# Tuning an antibody against a HicA family toxin

The binder, an antibody Fv, covers a surface of strands and loops that mixes basic, polar and nonpolar side chains. This surface belongs to a bacterial HicA family toxin from a type II toxin-antitoxin system. Every structure and binding outcome here comes from computer prediction, not from experiment.

Target: MGRLGNVSGKRAVNAFKKLGYQIARQTGSHIILRHQNRPTLTIPNHKELAPGLLRAIISQAGLNVTDFIKNL

Starting design: VH: EVQLVESGGGVVQPGGSLRLSCAASGFTFSRYYMHWVRQAPGKGLEWVSVINDGGGFTYYADSVKGRFSISRDDSKNSLYLQMNSLRTEDTALYYCAKMDDLDIPSELSLAYYMDVWGQGTTVTVSS VL: QSVLTQPPSASGTPGQRVTISCSGSSSLIGVFGINWYQQLPGTAPKLLIYSSSYRASGVPDRFSGSKSGTSASLAISGLQSEDEADYYCAALLPGYRWVFGGGTKLTVL

Here is the predicted structure of the unmutated complex.
Amino acid sequence: MGRLGNVSGKRAVNAFKKLGYQIARQTGSHIILRHQNRPTLTIPNHKELAPGLLRAIISQAGLNVTDFIKNL
Amino acid sequence: EVQLVESGGGVVQPGGSLRLSCAASGFTFSRYYMHWVRQAPGKGLEWVSVINDGGGFTYYADSVKGRFSISRDDSKNSLYLQMNSLRTEDTALYYCAKMDDLDIPSELSLAYYMDVWGQGTTVTVSS
Amino acid sequence: QSVLTQPPSASGTPGQRVTISCSGSSSLIGVFGINWYQQLPGTAPKLLIYSSSYRASGVPDRFSGSKSGTSASLAISGLQSEDEADYYCAALLPGYRWVFGGGTKLTVL
């Protein structure tokens, strides 16, 4: 599983909120996070995110995995 | 009616500058990412730049990076493109476009698209 | 380099079905799907298809989109003279950067 295993959509959202994101809206399938200075993130509302997908979202935000994990 | 109207195009010499404007109406401008897309005479569409709804995230095509600056003024419902150090290859019709998104219930994804385009403003860079 | 490849031209006669292809890497085509834009002579592009297969509001049923592997397709059935236009496929990359195909000029004979 590596460093990003067993991370739910809700846990990922909470970590991104600690990193300055805000929930813009929530749908049945996605949670949309916005930031004044970072690109918008689309987080699947899943009980577990694929680690590769989560890594791509972290990279899209311009964040590193280590800082993300510290905020889980 | 949702509408985008570009202005500020013109004829300029290489090395010169122009500032394009895009006036938005009929939607809540501050909620949307905005794009500039250009089309050289007889050529295809080329993406130029994006700005997010907060105004603090921008990104540029490699061909214009360092020379062009996108900005927005949400109080005026306006998008801007400051073009500096213009080159002959920057000659084109410049469109602004609004990007929207939609949840696709049958898929685990979000669709993005440019749903509204202006009619464009022409920039000609020639000696 | 992220590239979407379209044939430079296509043609058909009224009533025929015409297909325009769009090829790219699986990461381009498979992540956010492909949008299709129509550009009538002298006009701004108009969204036809988003997410590879969904028609935009007001677009006639004779326009349809699909994807398979590293390819996406726009099909126009019941071809009409007003369908003569340039057609562009587009994909969204990380950083909210759009990539356009080179465009296909459709001629109705």

Each candidate is compared with the parent, the best design so far. Numbering is sequential along each chain. Binder residues are marked heavy-chain or light-chain, and unmarked residues are the target's.

## Heavy-chain D101G and light-chain Y96Q

What follows from replacing an aspartate and a tyrosine together? The candidate is expected to be a far weaker binder. In the parent, heavy-chain Asp101 forms salt bridges with Arg25 and Arg34, while light-chain Tyr96 rests on Pro39 and Thr40 and hydrogen-bonds to the latter's backbone. The candidate has no reliable pose, and either mutation could be responsible.

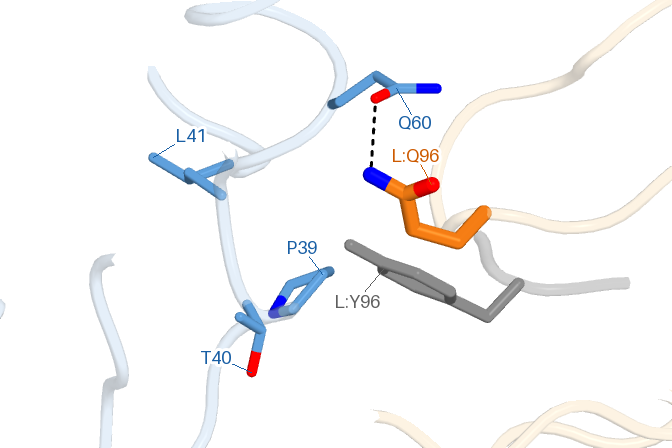
Light-chain Y96Q near Pro39 and Thr40, with the old side chain gray, the new one orange and target residues blue. Here and below, any dashes link polar atoms that lie close in one sampled model; a bond that most other predictions lack is treated as absent in the text.

## Heavy-chain N52Q

Does one extra methylene matter? Yes, this is a poorer predicted binder. The amide's hydrogen bonds move from the backbone of His35 and Gln36 to that of His35 and Arg38. Despite new contacts elsewhere, heavy-chain Gly54 and Gly56 lose their bonds to Gln36, suggesting that the longer side chain unsettles the loop.

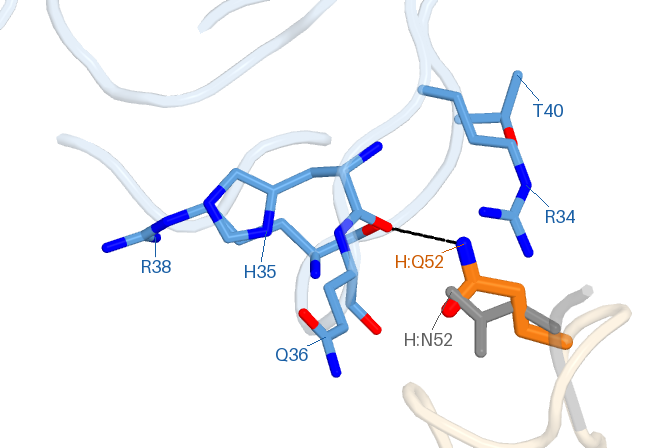
Heavy-chain N52Q beside His35, Gln36 and Arg38.

## Heavy-chain D103W

How does tryptophan fare in place of aspartate? It outperforms in silico and becomes the parent. The aspartate hydrogen-bonds to Thr27 and Ser29, whereas the indole lies against Ser29, Pro44, His46 and Leu53, probably burying more nonpolar surface. The pose shifts too, and heavy-chain Asn52 now bonds to Thr40 instead of His35 and Gln36.

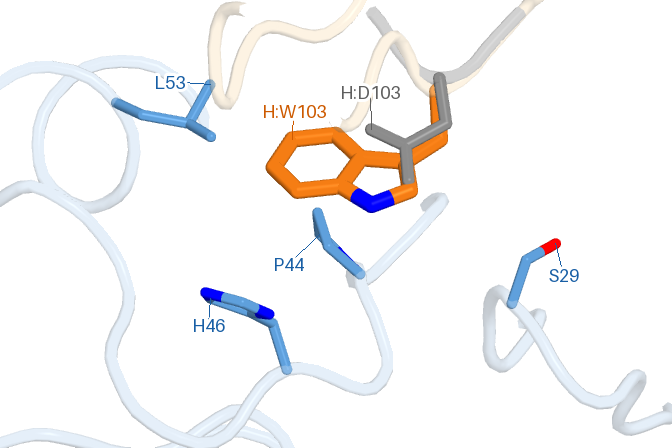
Heavy-chain D103W near Ser29, Pro44, His46 and Leu53, with the old binder laid onto the new pose.

## Heavy-chain G56D

Can this glycine become an aspartate? Predicted binding is much weaker, and no dependable pose emerges. Heavy-chain Gly56 only grazes Gln36 and Asn37, so lost contacts explain little. The loop may need glycine's small size or backbone freedom.

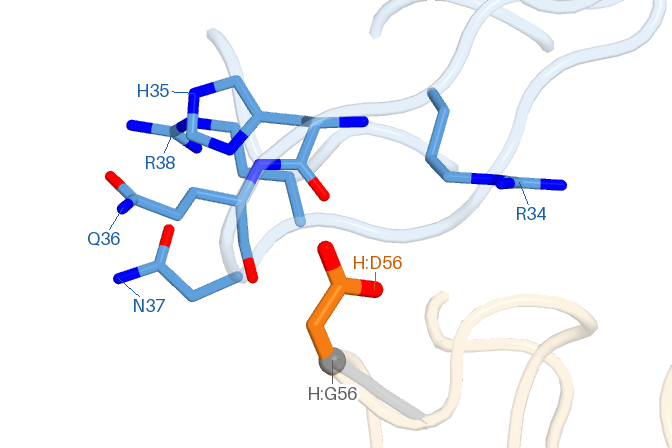
Heavy-chain G56D near Gln36 and Asn37, with the variant laid onto the parent's pose.

## Light-chain V31L

What about a slightly larger aliphatic residue? The candidate underperforms badly in silico. Light-chain Val31 sits against helical Leu53, but with leucine the model cannot place the binder with confidence. The fit may be too snug for a longer branch.

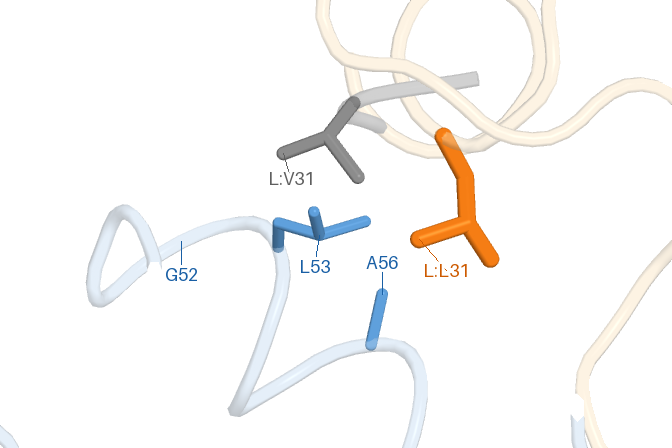
Light-chain V31L beside Gly52, Leu53 and Ala56.

## Heavy-chain R31D

What does reversing a charge do? Predicted binding hardly moves, and the parent stays. Aspartate turns a like-charge approach to Arg25 into a salt bridge, keeping the packing and backbone hydrogen bond. Charge pairing seems to count for little here.

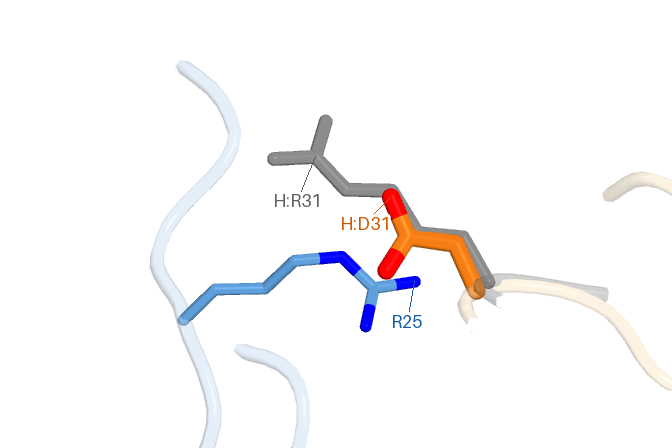
Heavy-chain R31D next to Arg25.

## Heavy-chain L110G

How does the design respond to losing this side chain? It is a far poorer predicted binder, with no trustworthy pose. Heavy-chain Leu110 leans on Thr42 in a target strand, and glycine probably leaves a gap or loosens CDR-H3.

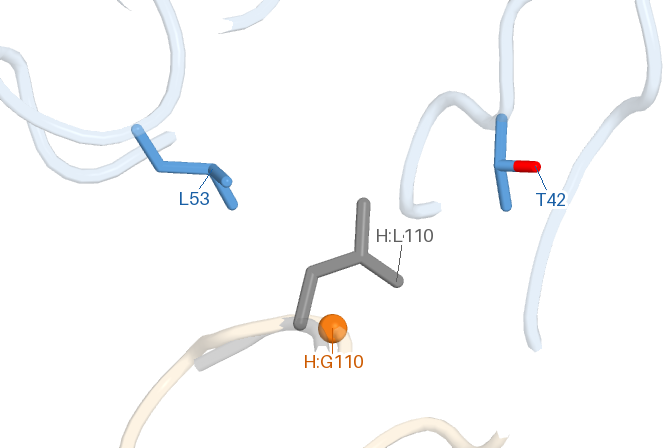
Heavy-chain L110G near Thr42 and Leu53.

## Heavy-chain Y33V

Can valine stand in for tyrosine? The candidate is expected to be a weaker binder. Heavy-chain Tyr33 touches Thr40 and hydrogen-bonds to its backbone, while valine, apparently too short, makes no lasting contact. Light-chain Val31 also loses touch with Leu53.

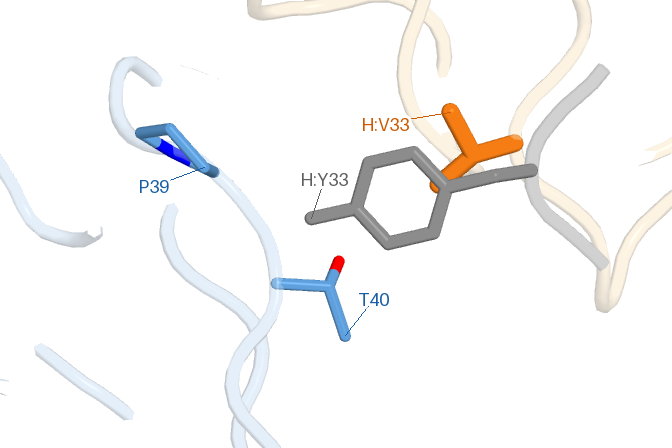
Heavy-chain Y33V near Pro39 and Thr40.

## Heavy-chain F57Y

Does adding a hydroxyl change anything? The two designs perform about equally in silico, so phenylalanine stays. Both rings lie against Arg38 and Pro39 in a target loop, and the hydroxyl adds no bond to the target.

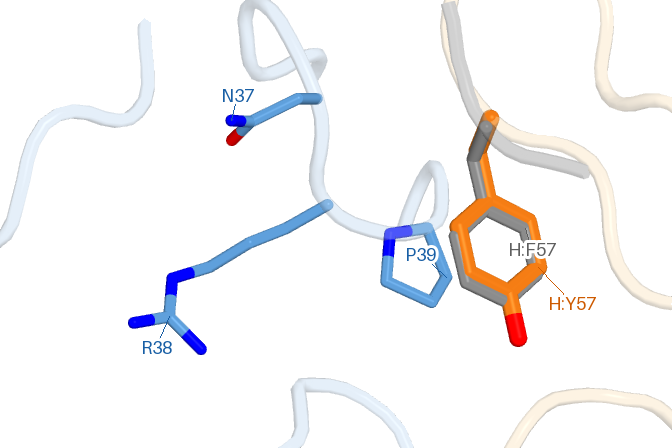
Heavy-chain F57Y beside Arg38 and Pro39.

## Light-chain Y96F

And what about removing a hydroxyl? This candidate is expected to be a much stronger binder and becomes the parent. Phenylalanine gives up the hydrogen bond to the Thr40 backbone but keeps the packing on Pro39 and Gln60 and its own backbone bond to Gln60. The contacts do not explain the gain, though burying the hydroxyl may cost more than its bond repays.

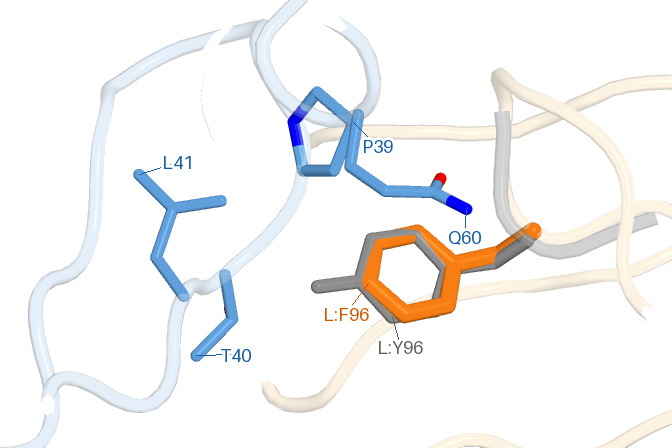
Light-chain Y96F among Pro39, Thr40 and Gln60.

## Heavy-chain Y33F

How does the same swap fare on the other chain? Here it underperforms in silico. The ring touches Pro39 and Thr40 but cannot hydrogen-bond to the Thr40 backbone. Valine also lacks that bond, so the hydroxyl appears to matter at this position.

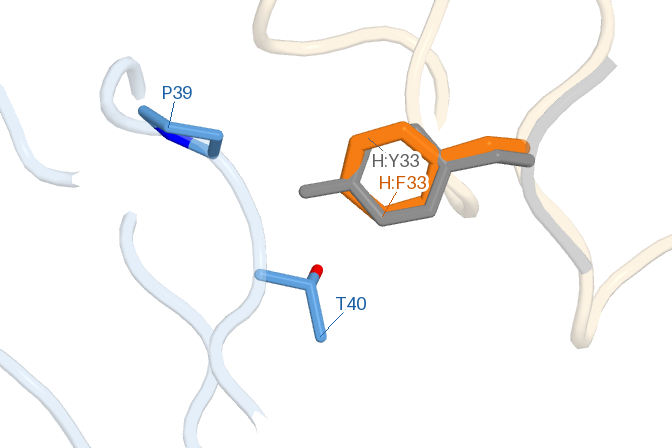
Heavy-chain Y33F beside Pro39 and Thr40.

## Heavy-chain G56Y and W103V

What if one residue grows while another shrinks? The result is a poorer predicted binder. Heavy-chain Tyr56 gains packing on Gln36, while heavy-chain Val103 keeps Pro44 and adds His30 but loses the tryptophan's reach to His46 and Leu53. Either mutation may be the cause.

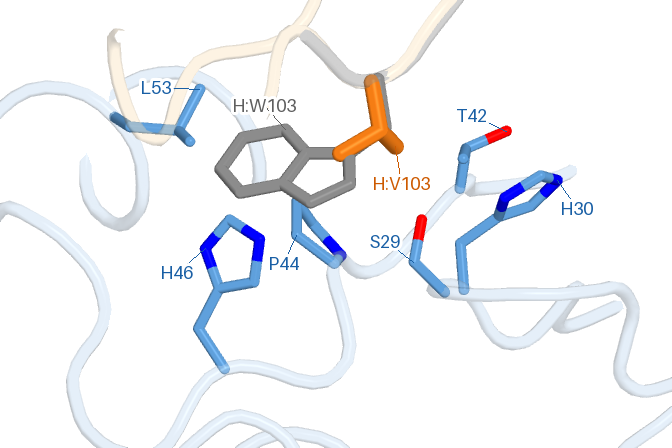
Heavy-chain W103V near His30, Pro44, His46 and Leu53.

## Heavy-chain F57L and L108Y

Can an aromatic residue and a leucine trade roles? The candidate is expected to bind far more weakly, and its placement is uncertain. In the parent, heavy-chain Phe57 covers Arg38 and Pro39, and heavy-chain Leu108 meets His46. The lost ring and the added bulk are both plausible causes.

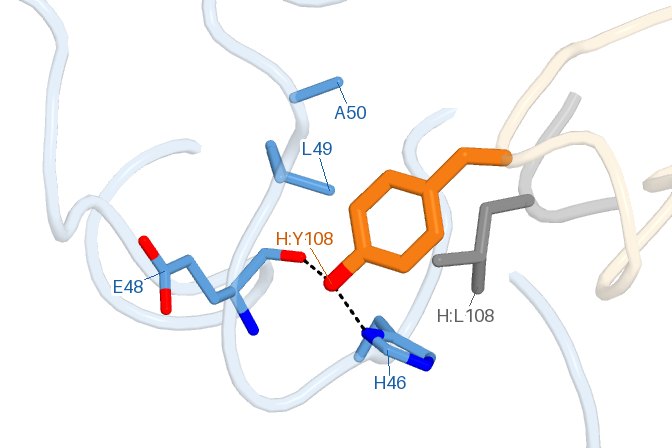
Heavy-chain L108Y near His46.

## Heavy-chain D101Y and light-chain G95L

How do two larger side chains fare? They make a better predicted binder, and both are carried forward. In the current parent, heavy-chain Asp101 contacts Thr42 and no longer has its original salt bridges. Tyrosine spreads across His30, Ile32 and Thr42 and hydrogen-bonds to His30. Light-chain Leu95 retains glycine's backbone bond to Gln60 and adds packing on Pro39 and Gly62. Broader coverage probably helps, but neither mutation can be credited alone.

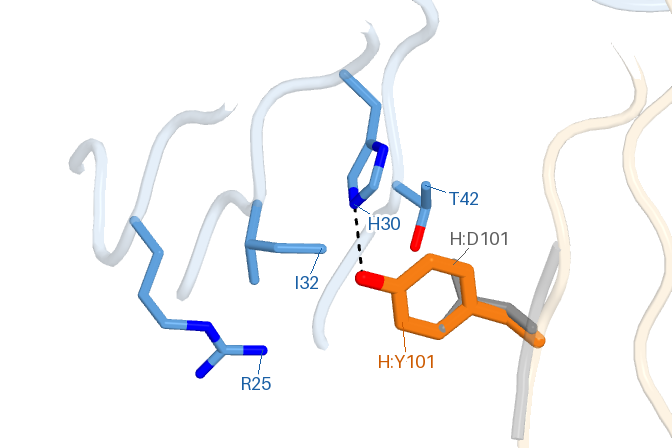
Heavy-chain D101Y among His30, Ile32 and Thr42.

## Heavy-chain F57M

Can a flexible side chain replace the ring? Methionine underperforms in silico. It keeps Arg38 and Pro39 but loses the parent's contact with Asn37, and light-chain Pro94 leaves Ser59. Since tyrosine is tolerated, this loop seems to prefer a flat aromatic face.

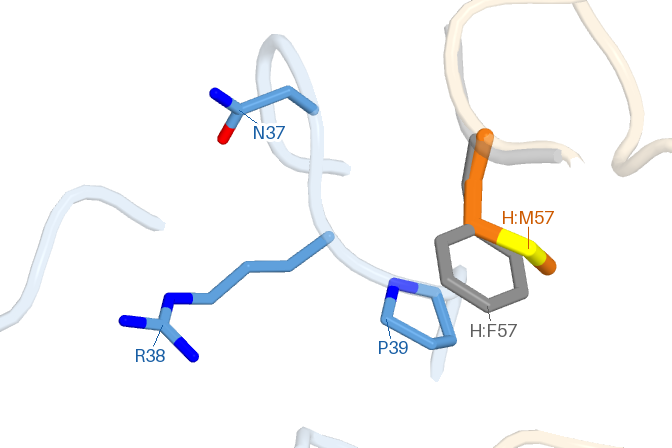
Heavy-chain F57M beside Asn37, Arg38 and Pro39.

## Heavy-chain R31Y

What does a neutral ring do in place of arginine? Expected binding is about the same, and arginine stays. Tyrosine still touches Arg25, without the like-charge pairing. Positive, negative and neutral residues all appear acceptable here.

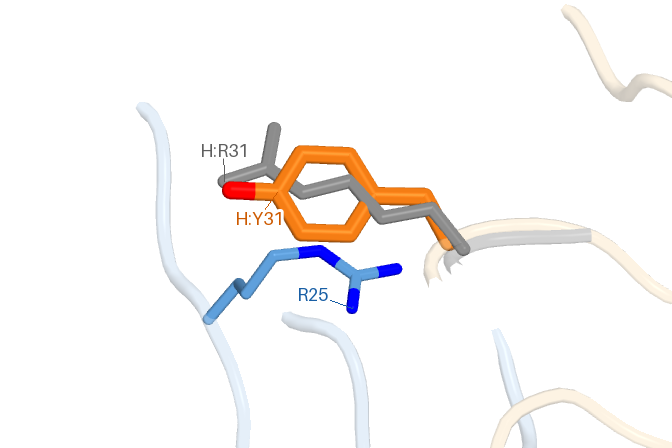
Heavy-chain R31Y next to Arg25.

## Light-chain L92R and L95T

What happens when two leucines turn polar? The candidate is a much poorer predicted binder and has no convincing pose. In the parent, light-chain Leu92 rests on Gln60, and light-chain Leu95 on Pro39 and Gly62. Losing nonpolar packing or introducing a charge may be responsible, but the effects cannot be separated.

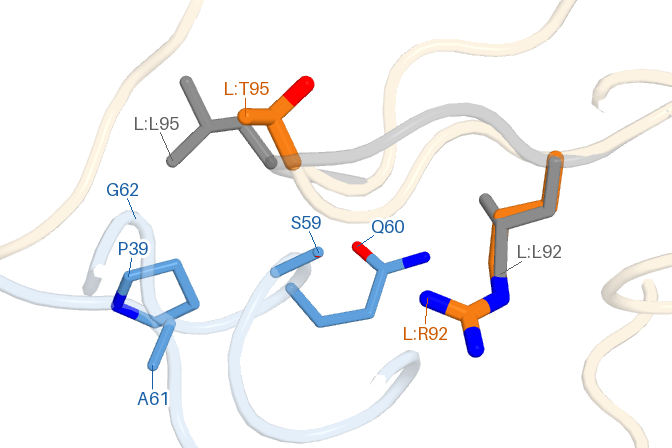
Light-chain L92R and L95T near Pro39, Gln60 and Gly62, with the variant laid onto the parent's pose.

## Light-chain L93F

Does a ring at this position make a difference? The candidate matches the parent in silico, so leucine stays. Both residues hydrogen-bond to Gln60 through their backbone, which probably leaves the side chain free to vary.

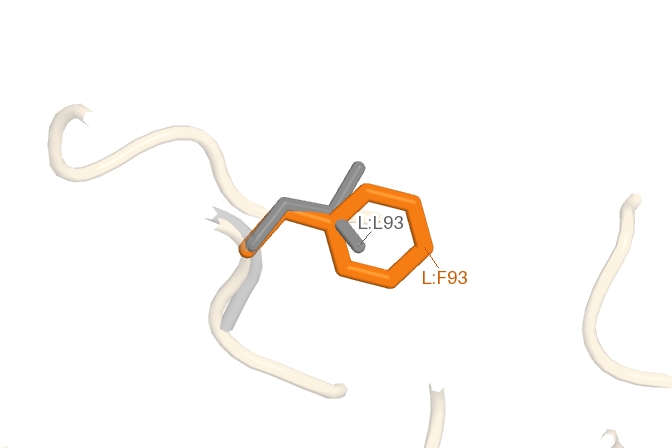
Light-chain L93F, with no target residue close enough to be drawn.

## The resulting design

The best design carries heavy-chain D101Y and D103W with light-chain G95L and Y96F. It has a confidently modelled interface and is expected to be a far stronger binder than the start.

Final design: VH: EVQLVESGGGVVQPGGSLRLSCAASGFTFSRYYMHWVRQAPGKGLEWVSVINDGGGFTYYADSVKGRFSISRDDSKNSLYLQMNSLRTEDTALYYCAKMDYLWIPSELSLAYYMDVWGQGTTVTVSS VL: QSVLTQPPSASGTPGQRVTISCSGSSSLIGVFGINWYQQLPGTAPKLLIYSSSYRASGVPDRFSGSKSGTSASLAISGLQSEDEADYYCAALLPLFRWVFGGGTKLTVL

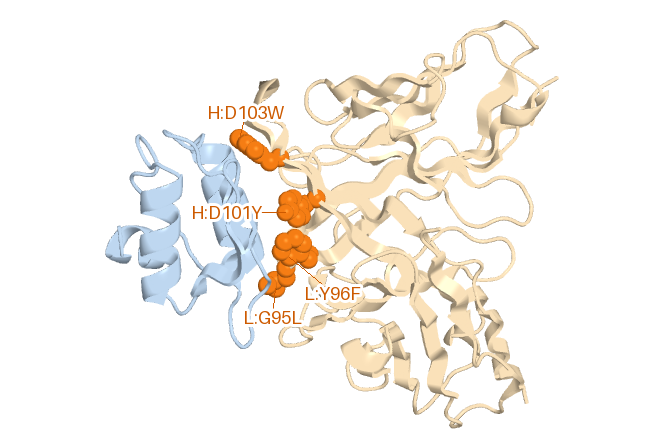
The final complex, with the target pale blue, the binder pale orange and the mutated side chains as orange spheres.

## What this target wants

The predictions favor broad aromatic and aliphatic packing, anchored by selected polar bonds. Heavy-chain Trp103 covers Ser29, Pro44 and Leu53, while heavy-chain Tyr101 and Leu110 cover the strands around Thr42. The loop from Asn37 to Thr40 suits an aromatic ring at heavy-chain position 57, the hydroxyl of heavy-chain Tyr33 and the short amide of heavy-chain Asn52. Heavy-chain Asp53 keeps a salt bridge with Arg34.

Around Pro39 and Gln60, the predictions favor light-chain Phe96 without a hydroxyl, along with light-chain Leu92 and Leu95, although the evidence for these leucines comes from paired mutations. Light-chain Val31 suits the helix at Leu53.

The predictions argue against enlarging heavy-chain Asn52, heavy-chain Gly56 or light-chain Val31, and against trimming heavy-chain Tyr33 or Leu110. Heavy-chain position 31 and light-chain position 93 tolerate the replacements tried, with no predicted gain.